The target is a glutathione S-transferase from Cyanobacteriota, a member of an enzyme family known for attaching glutathione to reactive compounds. Its binding site is a largely nonpolar surface of helices and loops, with several arginines and a pair of histidines.

Target sequence: MIKLYHLPVSFNSRRIWIALLEKALPFELVEMRLDGDQFQPDYLALNPFHHIPVLVDGGLRVLESLAILDYLEAKYPSPPLLPTDPAQVATVRMVELVTINELVPPYGLLVRHLMGANIEDAAAHQARQRIGTVLAFFEQLLGEKAYFAGEQLTLAEVVAGTIVPRVPGVGVLLDEYPRLQQWSRRLAGRPSWQQSEPKAADLAASRARMAAMAWRSQP

Starting design, a 66-residue minibinder: MIAKFSDNFYREIIEEDGFLYFILYSVKEPEPLFQVEADAGPEHENDIIEAYFFLFELYMIFKAES

The binder lays its helix across target residues including V9, V111, M115 and L203, while its fourth strand pairs with the target loop at L34. All structures and binding outcomes described here come from computation, and none has been measured. Each variant is made from, and compared with, the working design, meaning the best one up to that point.

## Variant 1: E37V

E37V, in the binder's fourth strand, is predicted to bind better. Valine keeps the backbone hydrogen bonds to target L34 and Q38 and the packing against D35 and F39, giving up only a hydrogen bond to the G36 backbone. It may help because it favors strand geometry and removes a negative charge beside target D35. The change enters the working design.

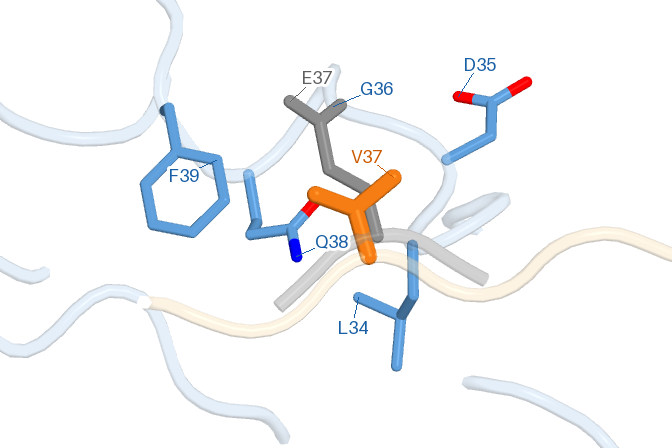
E37V beside target L34, D35, G36, Q38 and F39, with the old side chain gray, the new one orange and target residues blue. Only one of the repeated predictions is pictured each time, with dashes for its possible hydrogen bonds; the text counts only contacts that most of the models share.

## Variant 2: L33D

L33D brings a large predicted loss. The leucine, in the fourth strand, only grazes target R207 and M210, and aspartate makes no lasting contact. So little is lost at the interface that the cause may lie within the binder, where a charge could disturb the strand's packing.

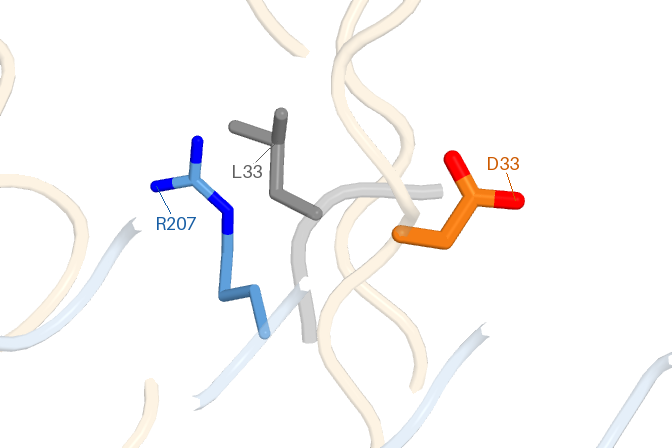
L33D with target R207.

## Variant 3: Q35Y/L55F

Together, Q35Y/L55F are predicted to destabilize the complex considerably. On the fourth strand, tyrosine retains glutamine's contact with target M210 and also reaches D35 and M213. In the helix, phenylalanine meets target M115 as leucine did. Binder F34 loses touch with target S206. The larger rings may fit poorly despite their added reach, but neither can be blamed individually.

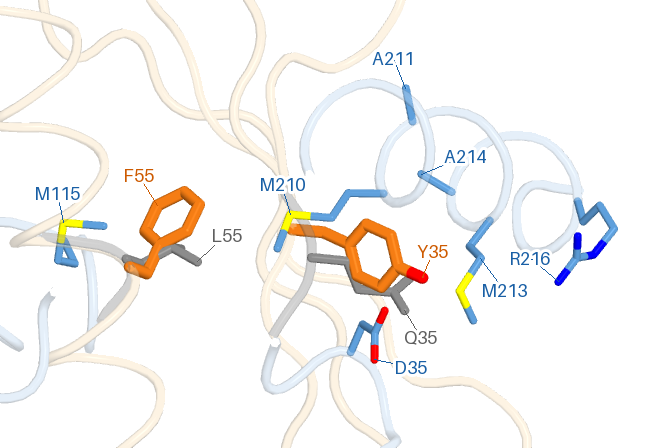
Q35Y/L55F among target residues including D35, M115, M210 and M213.

## Variant 4: E29W

Predicted binding is essentially unchanged by E29W. This binder loop position trades a salt bridge with target R207 for packing against the same arginine. Binder E31 forms a salt bridge to R207 instead, which may compensate. The working design keeps E29.

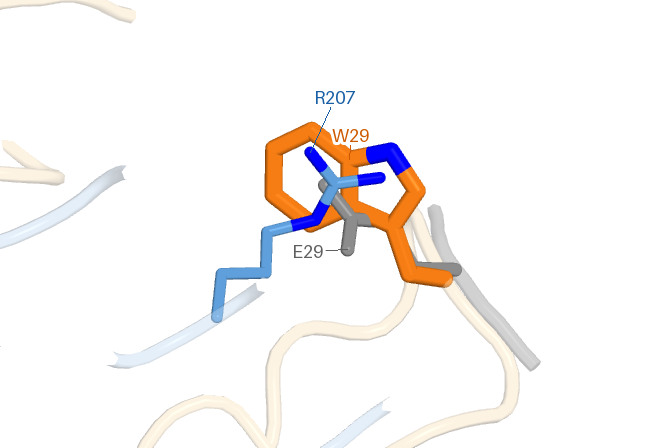
E29W next to target R207.

## Variant 5: V36W/V37K

The fourth-strand pair V36W/V37K is predicted to bind worse. Tryptophan presses against target L34, which valine only brushed, and lysine preserves the backbone hydrogen bonds while adding contact with target G36. Elsewhere, binder I49 comes away from target R112. Extra bulk along the strand may shift the helix, though the two changes cannot be separated.

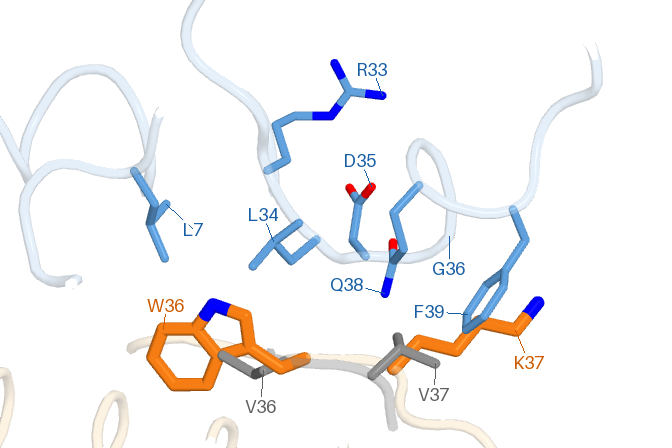
V36W/V37K with target L7 and the loop around L34, D35 and F39.

## Variant 6: F19V/L33Q

F19V/L33Q gives a predicted loss. In the third strand, valine no longer reaches target F39, against which phenylalanine rested. Glutamine in the fourth strand stays at the fringe of target R207 and M210, like leucine. The lost aromatic contact, the new polarity at binder position 33, or both could be responsible.

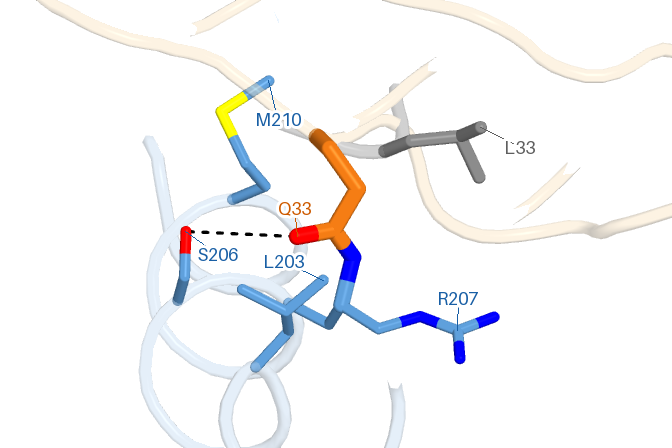
L33Q near target L203, S206, R207 and M210.

## Variant 7: L33V/D47A

With L33V/D47A, the design is predicted to bind much worse. Alanine in the helix cannot make aspartate's hydrogen bonds to target H50 and H51, and valine in the strand keeps only a faint contact with target R207. Neither change is isolated here, although the result fits the earlier losses on replacing binder L33.

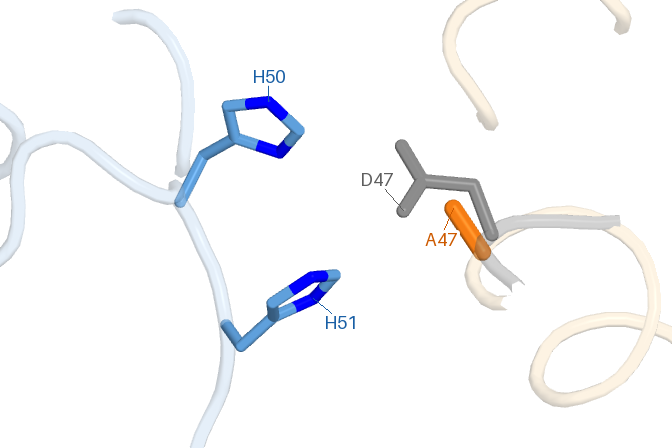
D47A beside target H50 and H51.

## Variant 8: F54M

F54M makes no clear difference to predicted binding. At this helix position, methionine still covers target V9, S10 and L34 but misses L7, and binder I49 loses its contact with target R112. A flexible nonpolar side chain seems an adequate substitute for the ring on this patch. The working design retains F54.

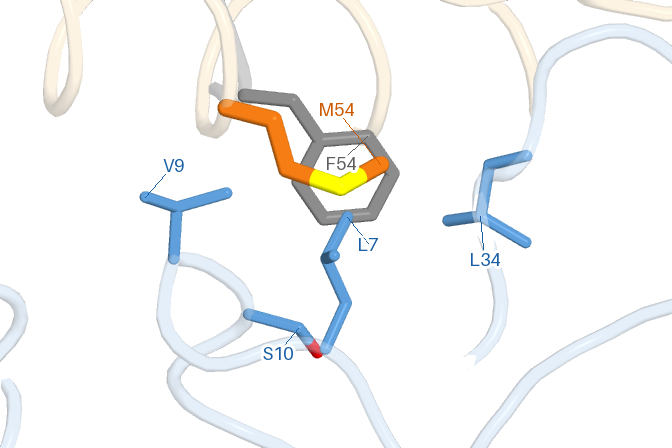
F54M against target L7, V9, S10 and L34.

## Variant 9: M60Q

The helix change M60Q is predicted to be neutral. Methionine and glutamine both only skim target G169, so the added polarity probably has little packing to disrupt. The change is not carried forward.

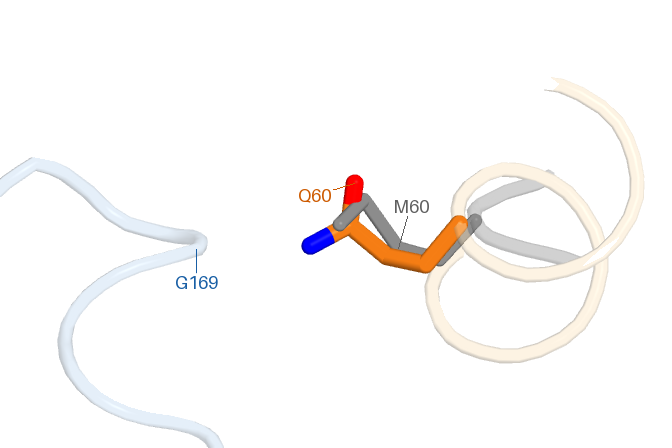
M60Q near target G169.

## Variant 10: L58A

L58A is predicted to stabilize the complex. Leucine in the helix sat against target V9 and L203, whereas alanine hardly reaches them, and binder F34 also loses contact with target S206. The contacts alone do not explain the gain, though a smaller side chain may relieve crowding. The working design now carries E37V/L58A.

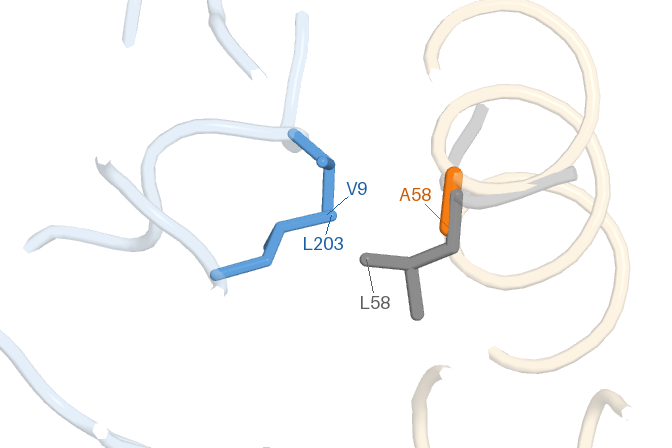
L58A with target V9 and L203.

## Variant 11: V37I

V37I leaves predicted binding about where it was. Isoleucine reproduces valine's backbone hydrogen bonds to target L34 and Q38 and its contact with D35. Both side chains are beta-branched and suit a strand, and the extra carbon apparently adds nothing. Valine stays.

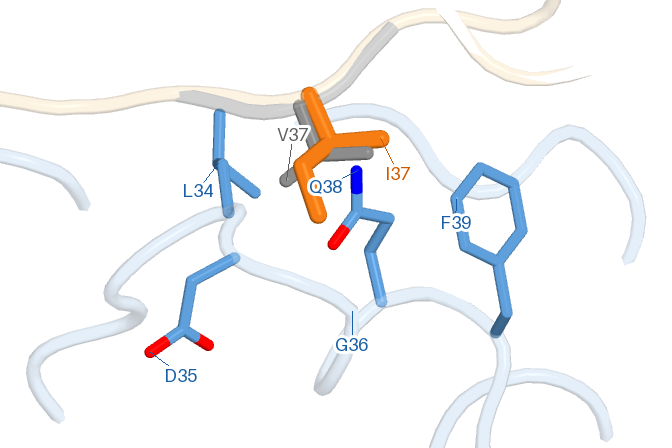
V37I along target L34, D35, G36, Q38 and F39.

## Variant 12: F19M/E29W

Neither a gain nor a loss is predicted for F19M/E29W. Methionine in the third strand maintains the contact with target F39. Tryptophan in the loop gives up the salt bridge and only grazes target R207, while binder L33 settles against that arginine. The salt bridge again looks dispensable, and neither change is kept.

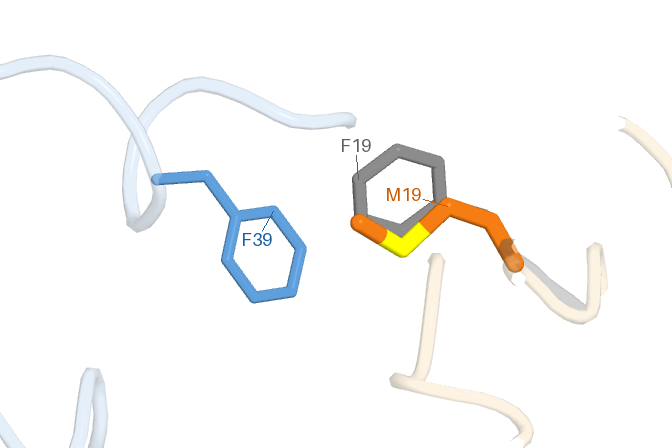
F19M beside target F39.

## Variant 13: P32E

P32E is predicted to destabilize the complex severely. The loop proline lay against target M210. Glutamate instead forms a salt bridge with target R207, and binder E29 loses its own. The binder thus exchanges one ion pair for another while sacrificing nonpolar contact and, probably, the rigidity that proline gives the loop.

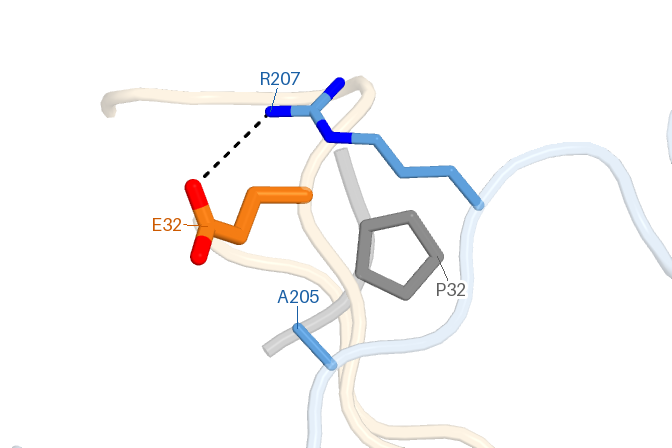
P32E near target A205 and R207, with the old binder laid onto the new pose.

## Variant 14: I61L

I61L is predicted to bind about as well as the working design. From the helix, either isomer lies against target P198, K199 and A200, suggesting that this patch is indifferent to where the side chain branches. Isoleucine is retained.

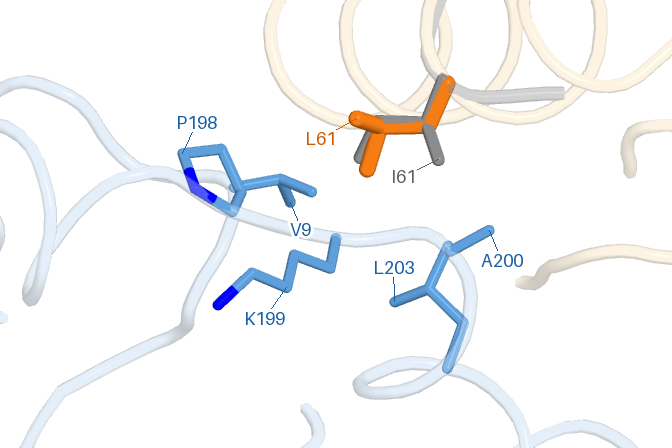
I61L with target V9, P198, K199, A200 and L203.

## Variant 15: Y52R/F62Y

A large predicted loss follows Y52R/F62Y, both in the helix. Binder Y52 spanned target R112, M115 and A117, but arginine contacts only R112, bringing two positive charges together. At binder position 62, tyrosine keeps target L203 and exchanges R207 for A200. Binder R11, I49 and E57 also lose contacts. Charge repulsion is a plausible cause, though F62Y may contribute.

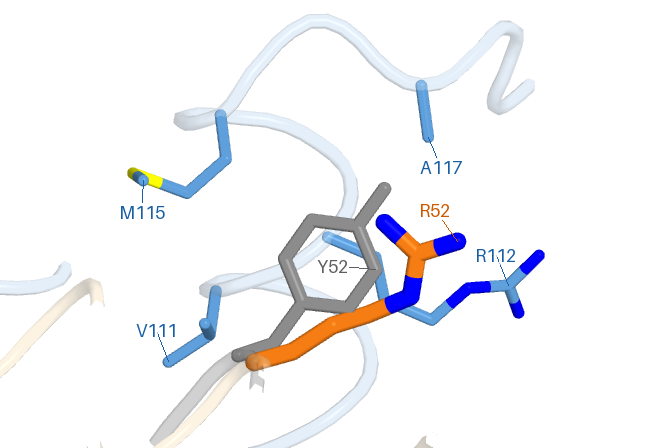
Y52R among target V111, R112, M115 and A117.

## Variant 16: F53D

F53D has little predicted effect. The helix phenylalanine nestled among target F11, V104, Y107, G108 and V111, while aspartate only brushes the last two. Binder E57 gains a hydrogen bond to target Y107, but the contacts do not really explain why losing so much packing is tolerated. The working design keeps F53.

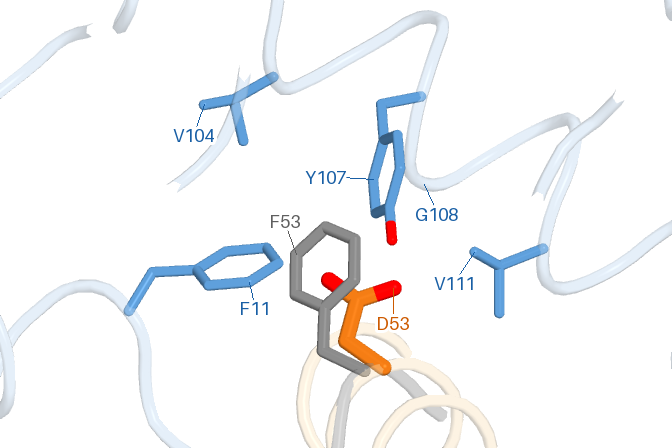
F53D with target F11, V104, Y107, G108 and V111.

## Variant 17: D47S

Predicted binding holds steady with D47S. Serine in the helix loses aspartate's hydrogen bonds to target H50 and H51, while binder D39 picks one up with H50, perhaps compensating. This hints that L33V mattered in variant 7, although serine and alanine need not behave alike. Aspartate stays.

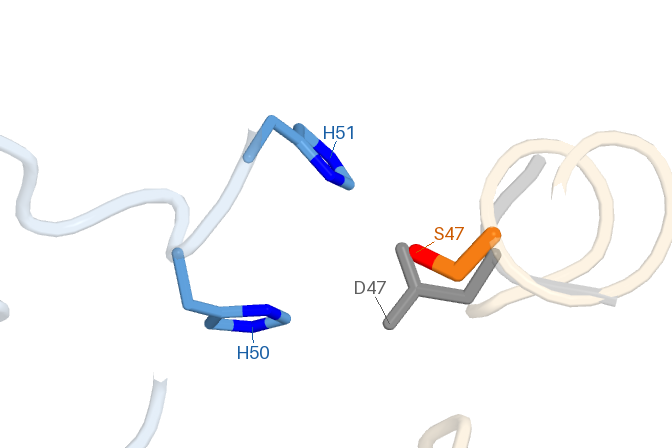
D47S next to target H50 and H51.

## Variant 18: F5L/D39P

F5L/D39P yields a predicted gain. Leucine in the first strand contacts target M115, and proline in the fourth contacts target F39, as their predecessors did. Around them the interface rearranges: binder F34, V37 and D47 gain packing against target L34, G36 and F39, respectively. Binder F19 leaves target F39, and the hydrogen bonds from binder V37 to target Q38 and binder D47 to target H51 disappear. Proline may stiffen the backbone and suit an aromatic neighbor better than a charge does, but the credit cannot be assigned to one change. Both are kept.

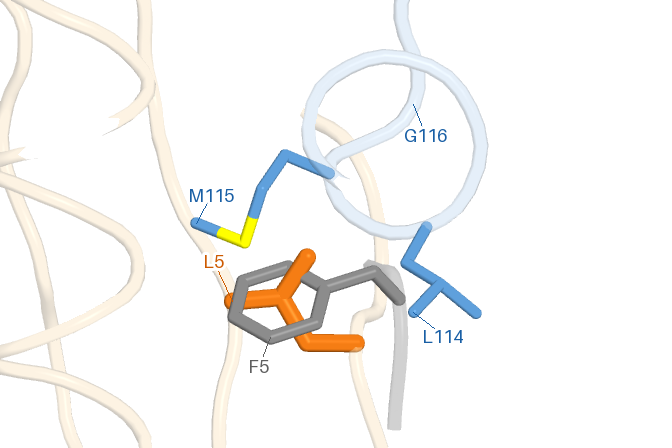
F5L beside target L114, M115 and G116.

## The final design and what the target wants

The best design overall carries F5L/E37V/D39P/L58A. It is predicted to bind far better than the start, and its interface is modelled with confidence.

Final sequence: MIAKLSDNFYREIIEEDGFLYFILYSVKEPEPLFQVVAPAGPEHENDIIEAYFFLFEAYMIFKAES

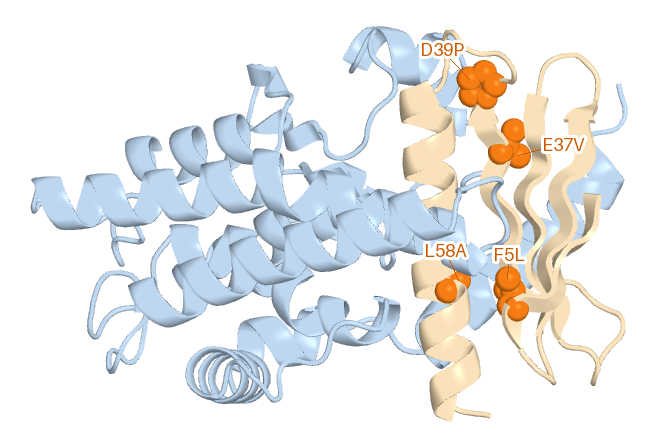
The final complex, with the target pale blue, the binder pale orange and the side chains that differ from the start as orange spheres.

The predictions favor a helix with a mostly nonpolar face. Binder Y52 and F56 cover the region around target M115, F54 meets target V9 and L34, and I61 and F62 lie against target A200 and L203. Binder E57 adds a salt bridge to target R166. Within the helix, alanine is preferred to leucine at 58, while methionine at 54, glutamine at 60 and leucine at 61 are tolerated. Contact is an imperfect guide to importance, since the well-packed binder F53 can become aspartate with little predicted effect.

Along the binder's fourth strand, the predictions favor valine or isoleucine at 37, whose backbone pairs with target L34, and proline at 39 in combination with leucine at 5 in the first strand. They also favor keeping binder P32 and L33, where an acidic replacement alone causes a large predicted loss. On the less certain evidence of paired changes, they argue against a positive charge facing target R112 and against added bulk at binder positions 35, 36 and 55.